The target is a CENP-V/GFA domain-containing protein from Pseudomonadota.

Target sequence: MSKIYTGGCLCGSIRFTATNPNNSHTCSCDICRKHTGAPTVVWIEFNAGNVEWTGKSGKPTTWRSSDTSSRAFCQQCGSSVGAIDDAPVIALLVGGFDDPNDADLAPEFHSFTDMQPTWWQKEVN

Starting nanobody, numbered sequentially along the chain: DVQLVESGGGLVQAGGSLRLSCAASGFTFSKHNMYWGRQAPGKGREWVSFIGFRGKNIAYASSVKGRFTISRDNAKNTLYLQMNNLKPEDTALYYCAKGPEYGPIGVDSWGQGTQVTVSS

In silico complex, binder last:
Amino acid sequence: MSKIYTGGCLCGSIRFTATNPNNSHTCSCDICRKHTGAPTVVWIEFNAGNVEWTGKSGKPTTWRSSDTSSRAFCQQCGSSVGAIDDAPVIALLVGGFDDPNDADLAPEFHSFTDMQPTWWQKEVN
Amino acid sequence: DVQLVESGGGLVQAGGSLRLSCAASGFTFSKHNMYWGRQAPGKGREWVSFIGFRGKNIAYASSVKGRFTISRDNAKNTLYLQMNNLKPEDTALYYCAKGPEYGPIGVDSWGQGTQVTVSS
């Protein structure tokens, strides 16, 4: 039996269950930064059939961010939840998971690192 | 410098098979998700198949599942689509596409396409 991951938005209106995570990666591109407000984010990809929307609002609201994909968010509280591709792939933000500590959620790759803020990896005292 | 060049299209009778190829250059092929899409006359472009850069994550549109097989050869920088049991509704211009390095999801480049015509 595959491990079931759970999560959702801040207010709980958008909730999900997901199985069989793949291609955990960071992305620092400008679309990801502007969508989330973070200098980098961790995406966890799933085949769309492995994601169930279990919250009272059902599926998240989407905004078409490119000619092939949309950004998903909660209309009630504004939380960024994911990205949905025209191919049946859903990427979920690691920050929305109830337990983000599982090793299978850790990023294996880094994308668009050349677009990170130059101070991003600096130590802070 | 990104180039995606499709080939292998043509005219085929219903029930027949074709194998499409997409020769890729100008980027490190093994680091990018790859897609096949198609556009039938009078319709918008639709997604057909997806293969992740590691080759594990494979998906198909419901209309082609069980008949089409996507594969990639990272040593040859080539994406393939084996199309079996073709139907007239599969007639379309078929496009190869790539995503950004290591994901994220989405397409950042398209090829020019190769025509597939399936006669009854």

Nothing here was measured: all structures and effects on binding are computed predictions.

What does Pro104Asn do in the binder's CDR3?

Result: It is predicted to be deleterious. Pro104 rests against target Cys27, Ser111 and Phe112, whereas the asparagine design cannot be placed reliably, leaving its contacts unknown.

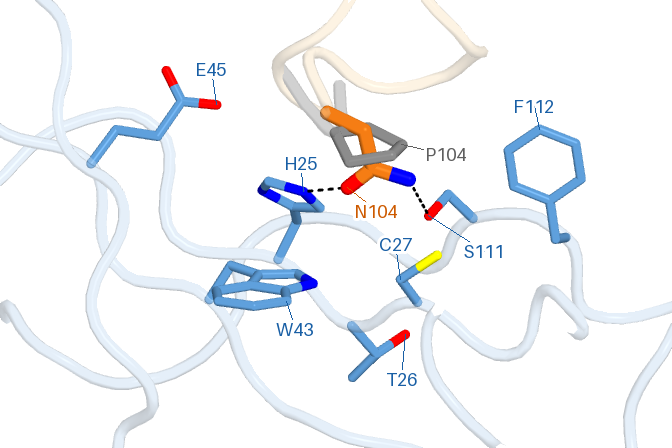
Pro104Asn near target Cys27, Ser111 and Phe112, with the old side chain gray, the new one orange and target residues blue. Each close-up shows one of several predicted models, with close polar atoms joined by dashes; the description keeps to bonds found in a majority of the models.

How does Arg54Tyr + Pro100Val + Gly103Leu fare?

Result: This design is predicted to bind more weakly than the start. Originally, Arg54 forms a salt bridge with target Glu108, and Pro100 lies against target Phe112. Tyrosine cannot keep that charge pairing, but without a dependable pose the cause remains unclear.

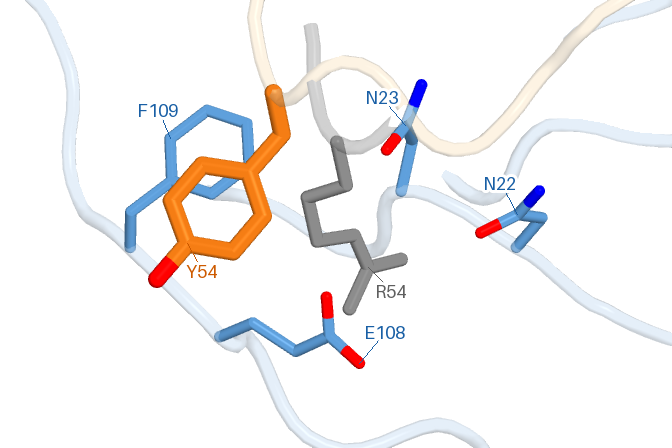
Arg54Tyr beside target Glu108 and Phe109.

What about Gly103Asp + Ile105Met in CDR3?

Result: Weaker binding is predicted, with no trustworthy pose. In the start, Ile105 contacts target Glu45, Ala83, Ile84, Asp85 and Val89, while Gly103 grazes Glu45. An aspartate might repel that glutamate, though methionine could also be responsible.

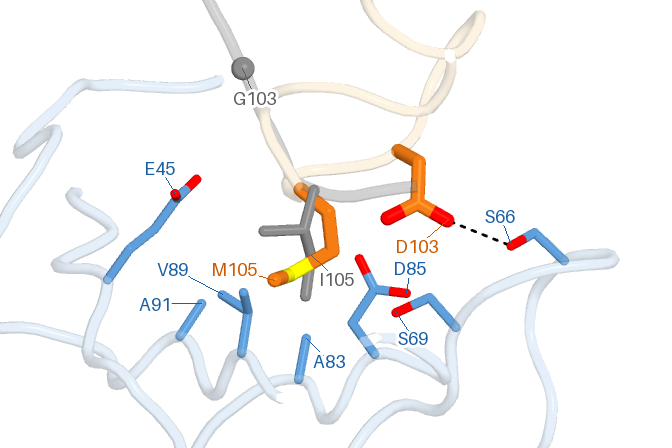
Gly103Asp + Ile105Met with target Glu45, Ala83, Asp85 and Val89.

What does Gly103Ser do alone?

Result: The substitution is predicted to be deleterious. Glycine lightly touches target Asn23, His25 and Glu45, and with serine the binding mode becomes uncertain. Every replacement tried here accompanies a setback, suggesting that the loop needs glycine's small size or backbone freedom.

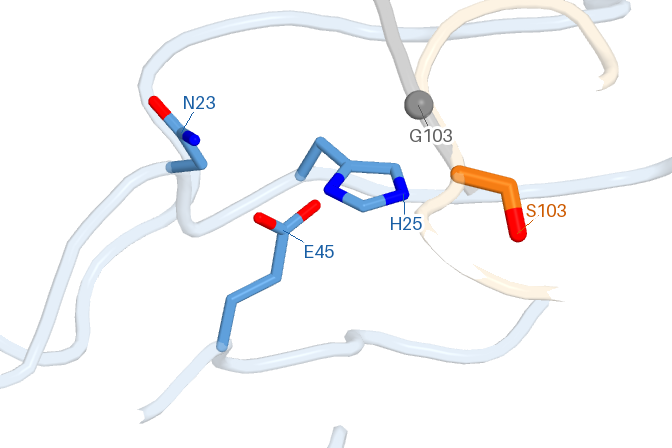
Gly103Ser near target Asn23, His25 and Glu45.

How does Phe53Gln + Ala59Val in CDR2 compare?

Result: The pair is predicted to weaken binding. Phe53 lies against target Asn23 and Phe109, and Ala59 against target Pro88, but no reliable complex emerges after the change. Losing the aromatic ring is one possible cause.

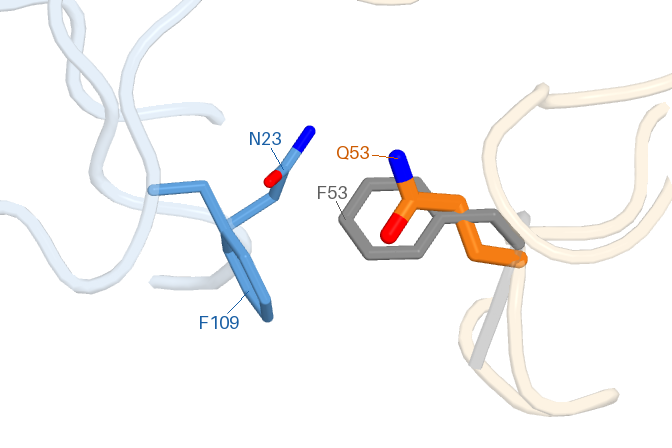
Phe53Gln overlaid on the earlier pose, beside target Asn23 and Phe109.

What happens with Ile105Val?

Result: It is predicted to be neutral, so the start remains the best design so far. Valine keeps contact with target Ala83, Asp85 and Val89 but gives up Glu45 and Ile84, while binder Tyr35 gains a hydrogen bond to Asp85. Isoleucine's extra carbon seems dispensable.

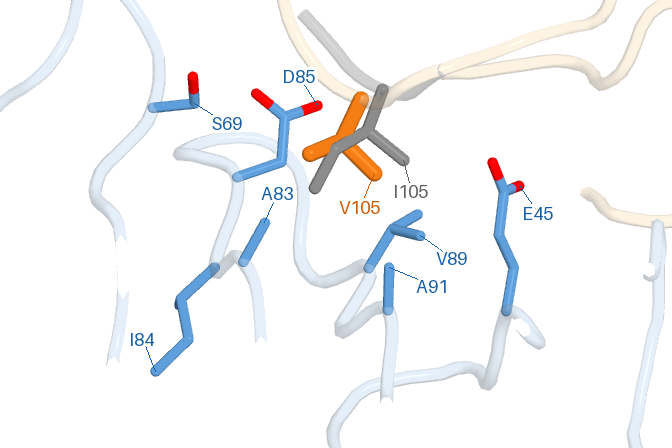
Ile105Val among target Ala83, Asp85 and Val89.

And Pro104Ser + Ile105Leu?

Result: This design is predicted to bind more weakly. It alters neighbours that touch two target patches, around Phe112 and Ala83, and its placement is too uncertain to show which change matters.

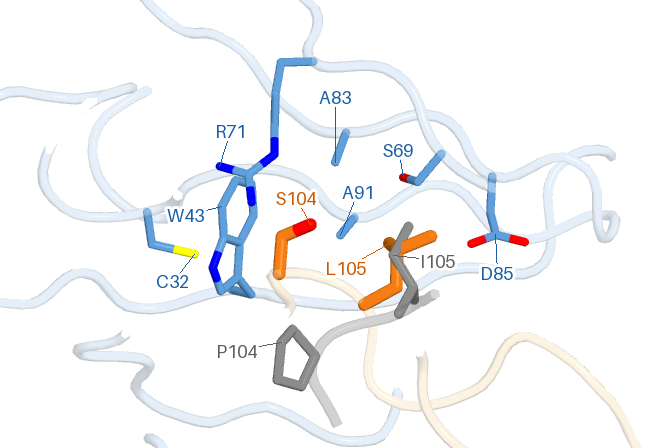
Pro104Ser + Ile105Leu with target Trp43, Ala83 and Asp85.

What comes of Asn57Leu + Pro104Ser?

Result: Tighter binding is predicted, and both substitutions carry forward in the best design so far. In CDR2, Leu57 trades asparagine's hydrogen bond to target Asn22 for packing against Asn47 and Val89. Ser104 gives up proline's contacts and hydrogen bonds to target His25, including through backbone. Binder Tyr35 also bonds to target Asp85. Unlike proline, serine can donate hydrogen bonds, which may suit this polar spot. However, it also appeared in the preceding, weaker design, and neither substitution can take sole credit.

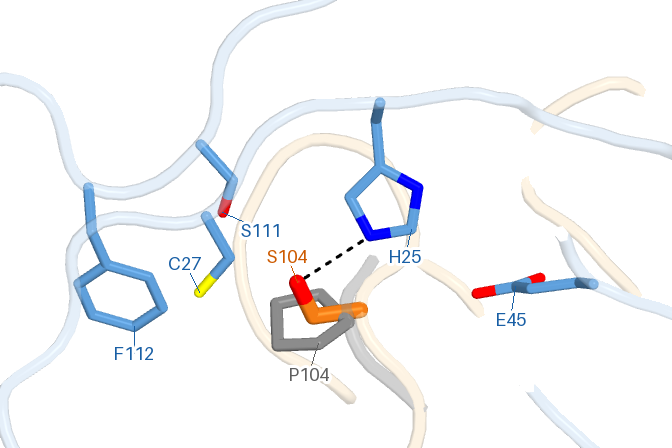
Pro104Ser beside target His25, Cys27 and Glu45.

On that background, what does Tyr102Leu + Ile105Leu do?

Result: The pair is predicted to be deleterious. Leu102 keeps target Phe109 and gains a backbone hydrogen bond to Ser111, but loses His110. Leu105 retains target Asp85 while exchanging Ala83, Ile84 and Ala91 for Val89 and Ile90. Binder Arg54 also leaves Phe109, so lost packing may outweigh the gains.

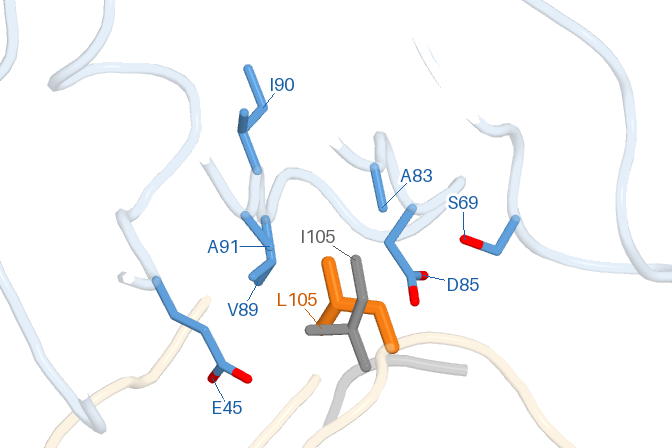
Ile105Leu among target Ala83, Asp85, Val89 and Ile90.

How does Val107Asn in CDR3 fare?

Result: It is predicted to bind far more weakly. Val107 meets target Thr68 through packing and a backbone hydrogen bond, while the asparagine design finds no convincing pose. A polar amide may be a poor substitute for valine's nonpolar surface.

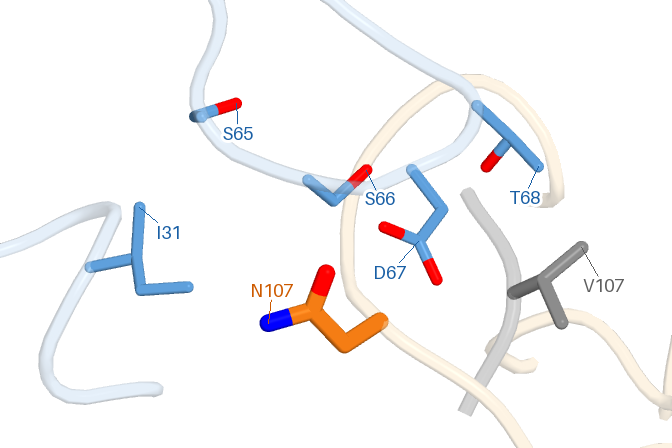
Val107Asn overlaid on the earlier pose, near target Asp67 and Thr68.

What is the effect of Ile58Tyr in CDR2?

Result: Binding is predicted to weaken. Either residue only brushes target Asn47, and binder Tyr35 replaces Phe50 against target Ala87. These small shifts do not explain the outcome.

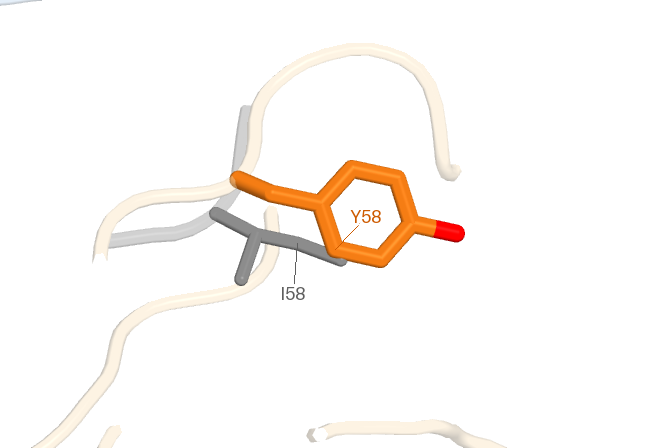
Ile58Tyr, with no target residue close enough to draw.

What about Phe53Ser alone?

Result: It is predicted to be strongly deleterious. The ring that lay against target Asn23 and Phe109 is gone, and the binder can no longer be positioned with confidence. This patch appears to need a large side chain.

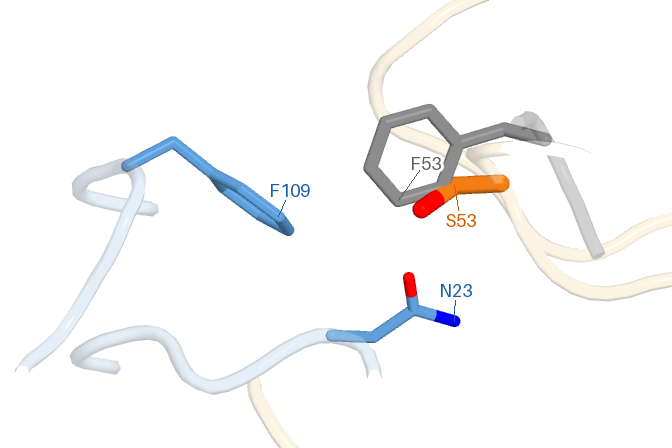
Phe53Ser beside target Asn23 and Phe109.

How does Phe53Leu + Ser104Leu + Ile105Leu compare?

Result: The design is predicted to bind more weakly. Leu53 preserves contact with target Asn23 and Phe109, but Leu104 loses the hydrogen bonds to His25, and Leu105 leaves the Ala83 patch and merely skims Ser69. The CDR3 losses are a plausible cause, though not an isolated one.

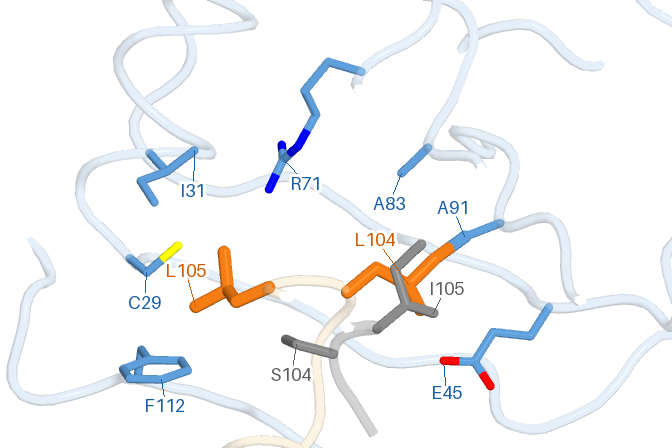
Ser104Leu + Ile105Leu near target Glu45, Ala83 and Phe112, with the old binder overlaid on the new pose.

What happens with Phe53Trp + Arg54Asn + Ile105Ser?

Result: The combination is predicted to be beneficial and becomes the best design so far. Trp53 keeps target Asn23 and Phe109 and also reaches His25, while binder Asn33 gains a hydrogen bond to target Glu45. Asn54 gives up the salt bridge to target Glu108, and Ser105 makes only light contact around Ala83 and Asp85. The broader ring may offset those losses, but the contributions cannot be separated.

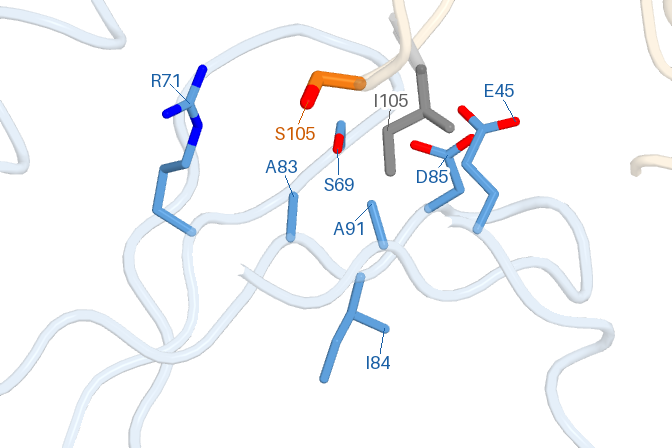
Ile105Ser among target Ser69, Arg71, Ala83 and Asp85.

What does Gly106Lys do in CDR3?

Result: This design is predicted to bind more tightly, and the substitution is kept. Glycine's backbone hydrogen bond to target Asp85 disappears, and lysine only grazes Thr68 and Phe112. Binder Ser105 replaces Tyr35 in bonding to Asp85, and Val107 loses its backbone bond to Thr68. The loop may settle differently, but the contacts offer no clear explanation.

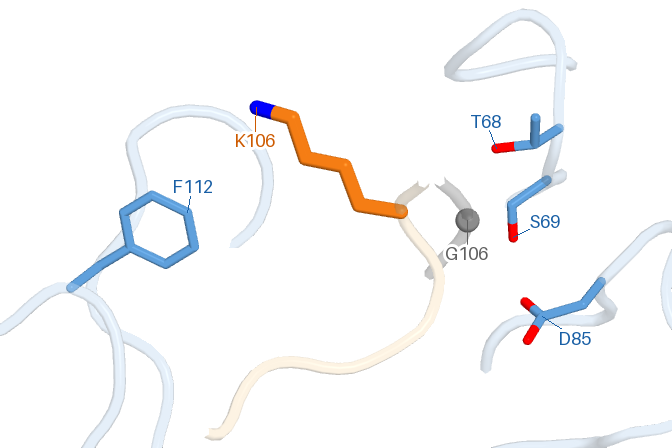
Gly106Lys near target Thr68, Asp85 and Phe112.

Which design is best overall?

It carries Phe53Trp + Arg54Asn + Asn57Leu + Pro104Ser + Ile105Ser + Gly106Lys, has a confidently modelled interface, and is predicted to bind far more tightly than the start.

Final sequence: DVQLVESGGGLVQAGGSLRLSCAASGFTFSKHNMYWGRQAPGKGREWVSFIGWNGKLIAYASSVKGRFTISRDNAKNTLYLQMNNLKPEDTALYYCAKGPEYGSSKVDSWGQGTQVTVSS

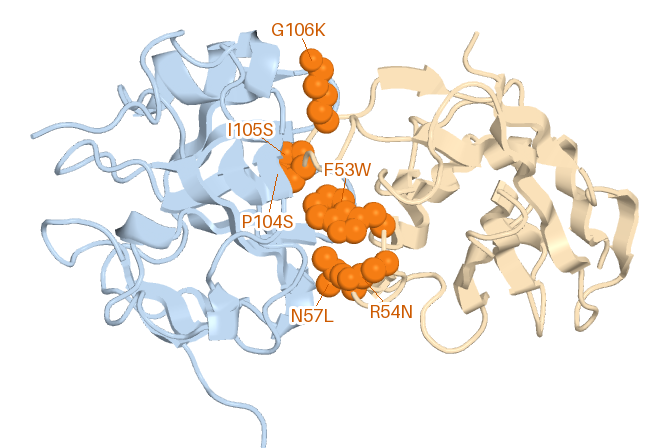
The final complex, with the target pale blue, the binder pale orange and the substituted side chains as orange spheres.

What does this target want from a binder?

In CDR2, the predictions favor a large aromatic residue at 53 against target Asn23, His25 and Phe109, with leucine at 57 near Asn47. In CDR3, they favor glycine at 103, serine at 104 bonding to target His25, lysine at 106, and nonpolar valine at 107 against Thr68. Position 105 tolerates smaller side chains, with serine able to bond to target Asp85, and the salt bridge from 54 appears dispensable. Support for Trp53, Asn54, Leu57 and both serines comes only from combined substitutions. Binder Asn33, Tyr35, Trp47, Phe50 and Glu101 also contribute contacts but were never varied.

The predictions argue most strongly against serine at 53 and asparagine at 107. They also disfavor a side chain at 103, asparagine at 104 and tyrosine at 58, as well as every combination tried with leucine or methionine at 105.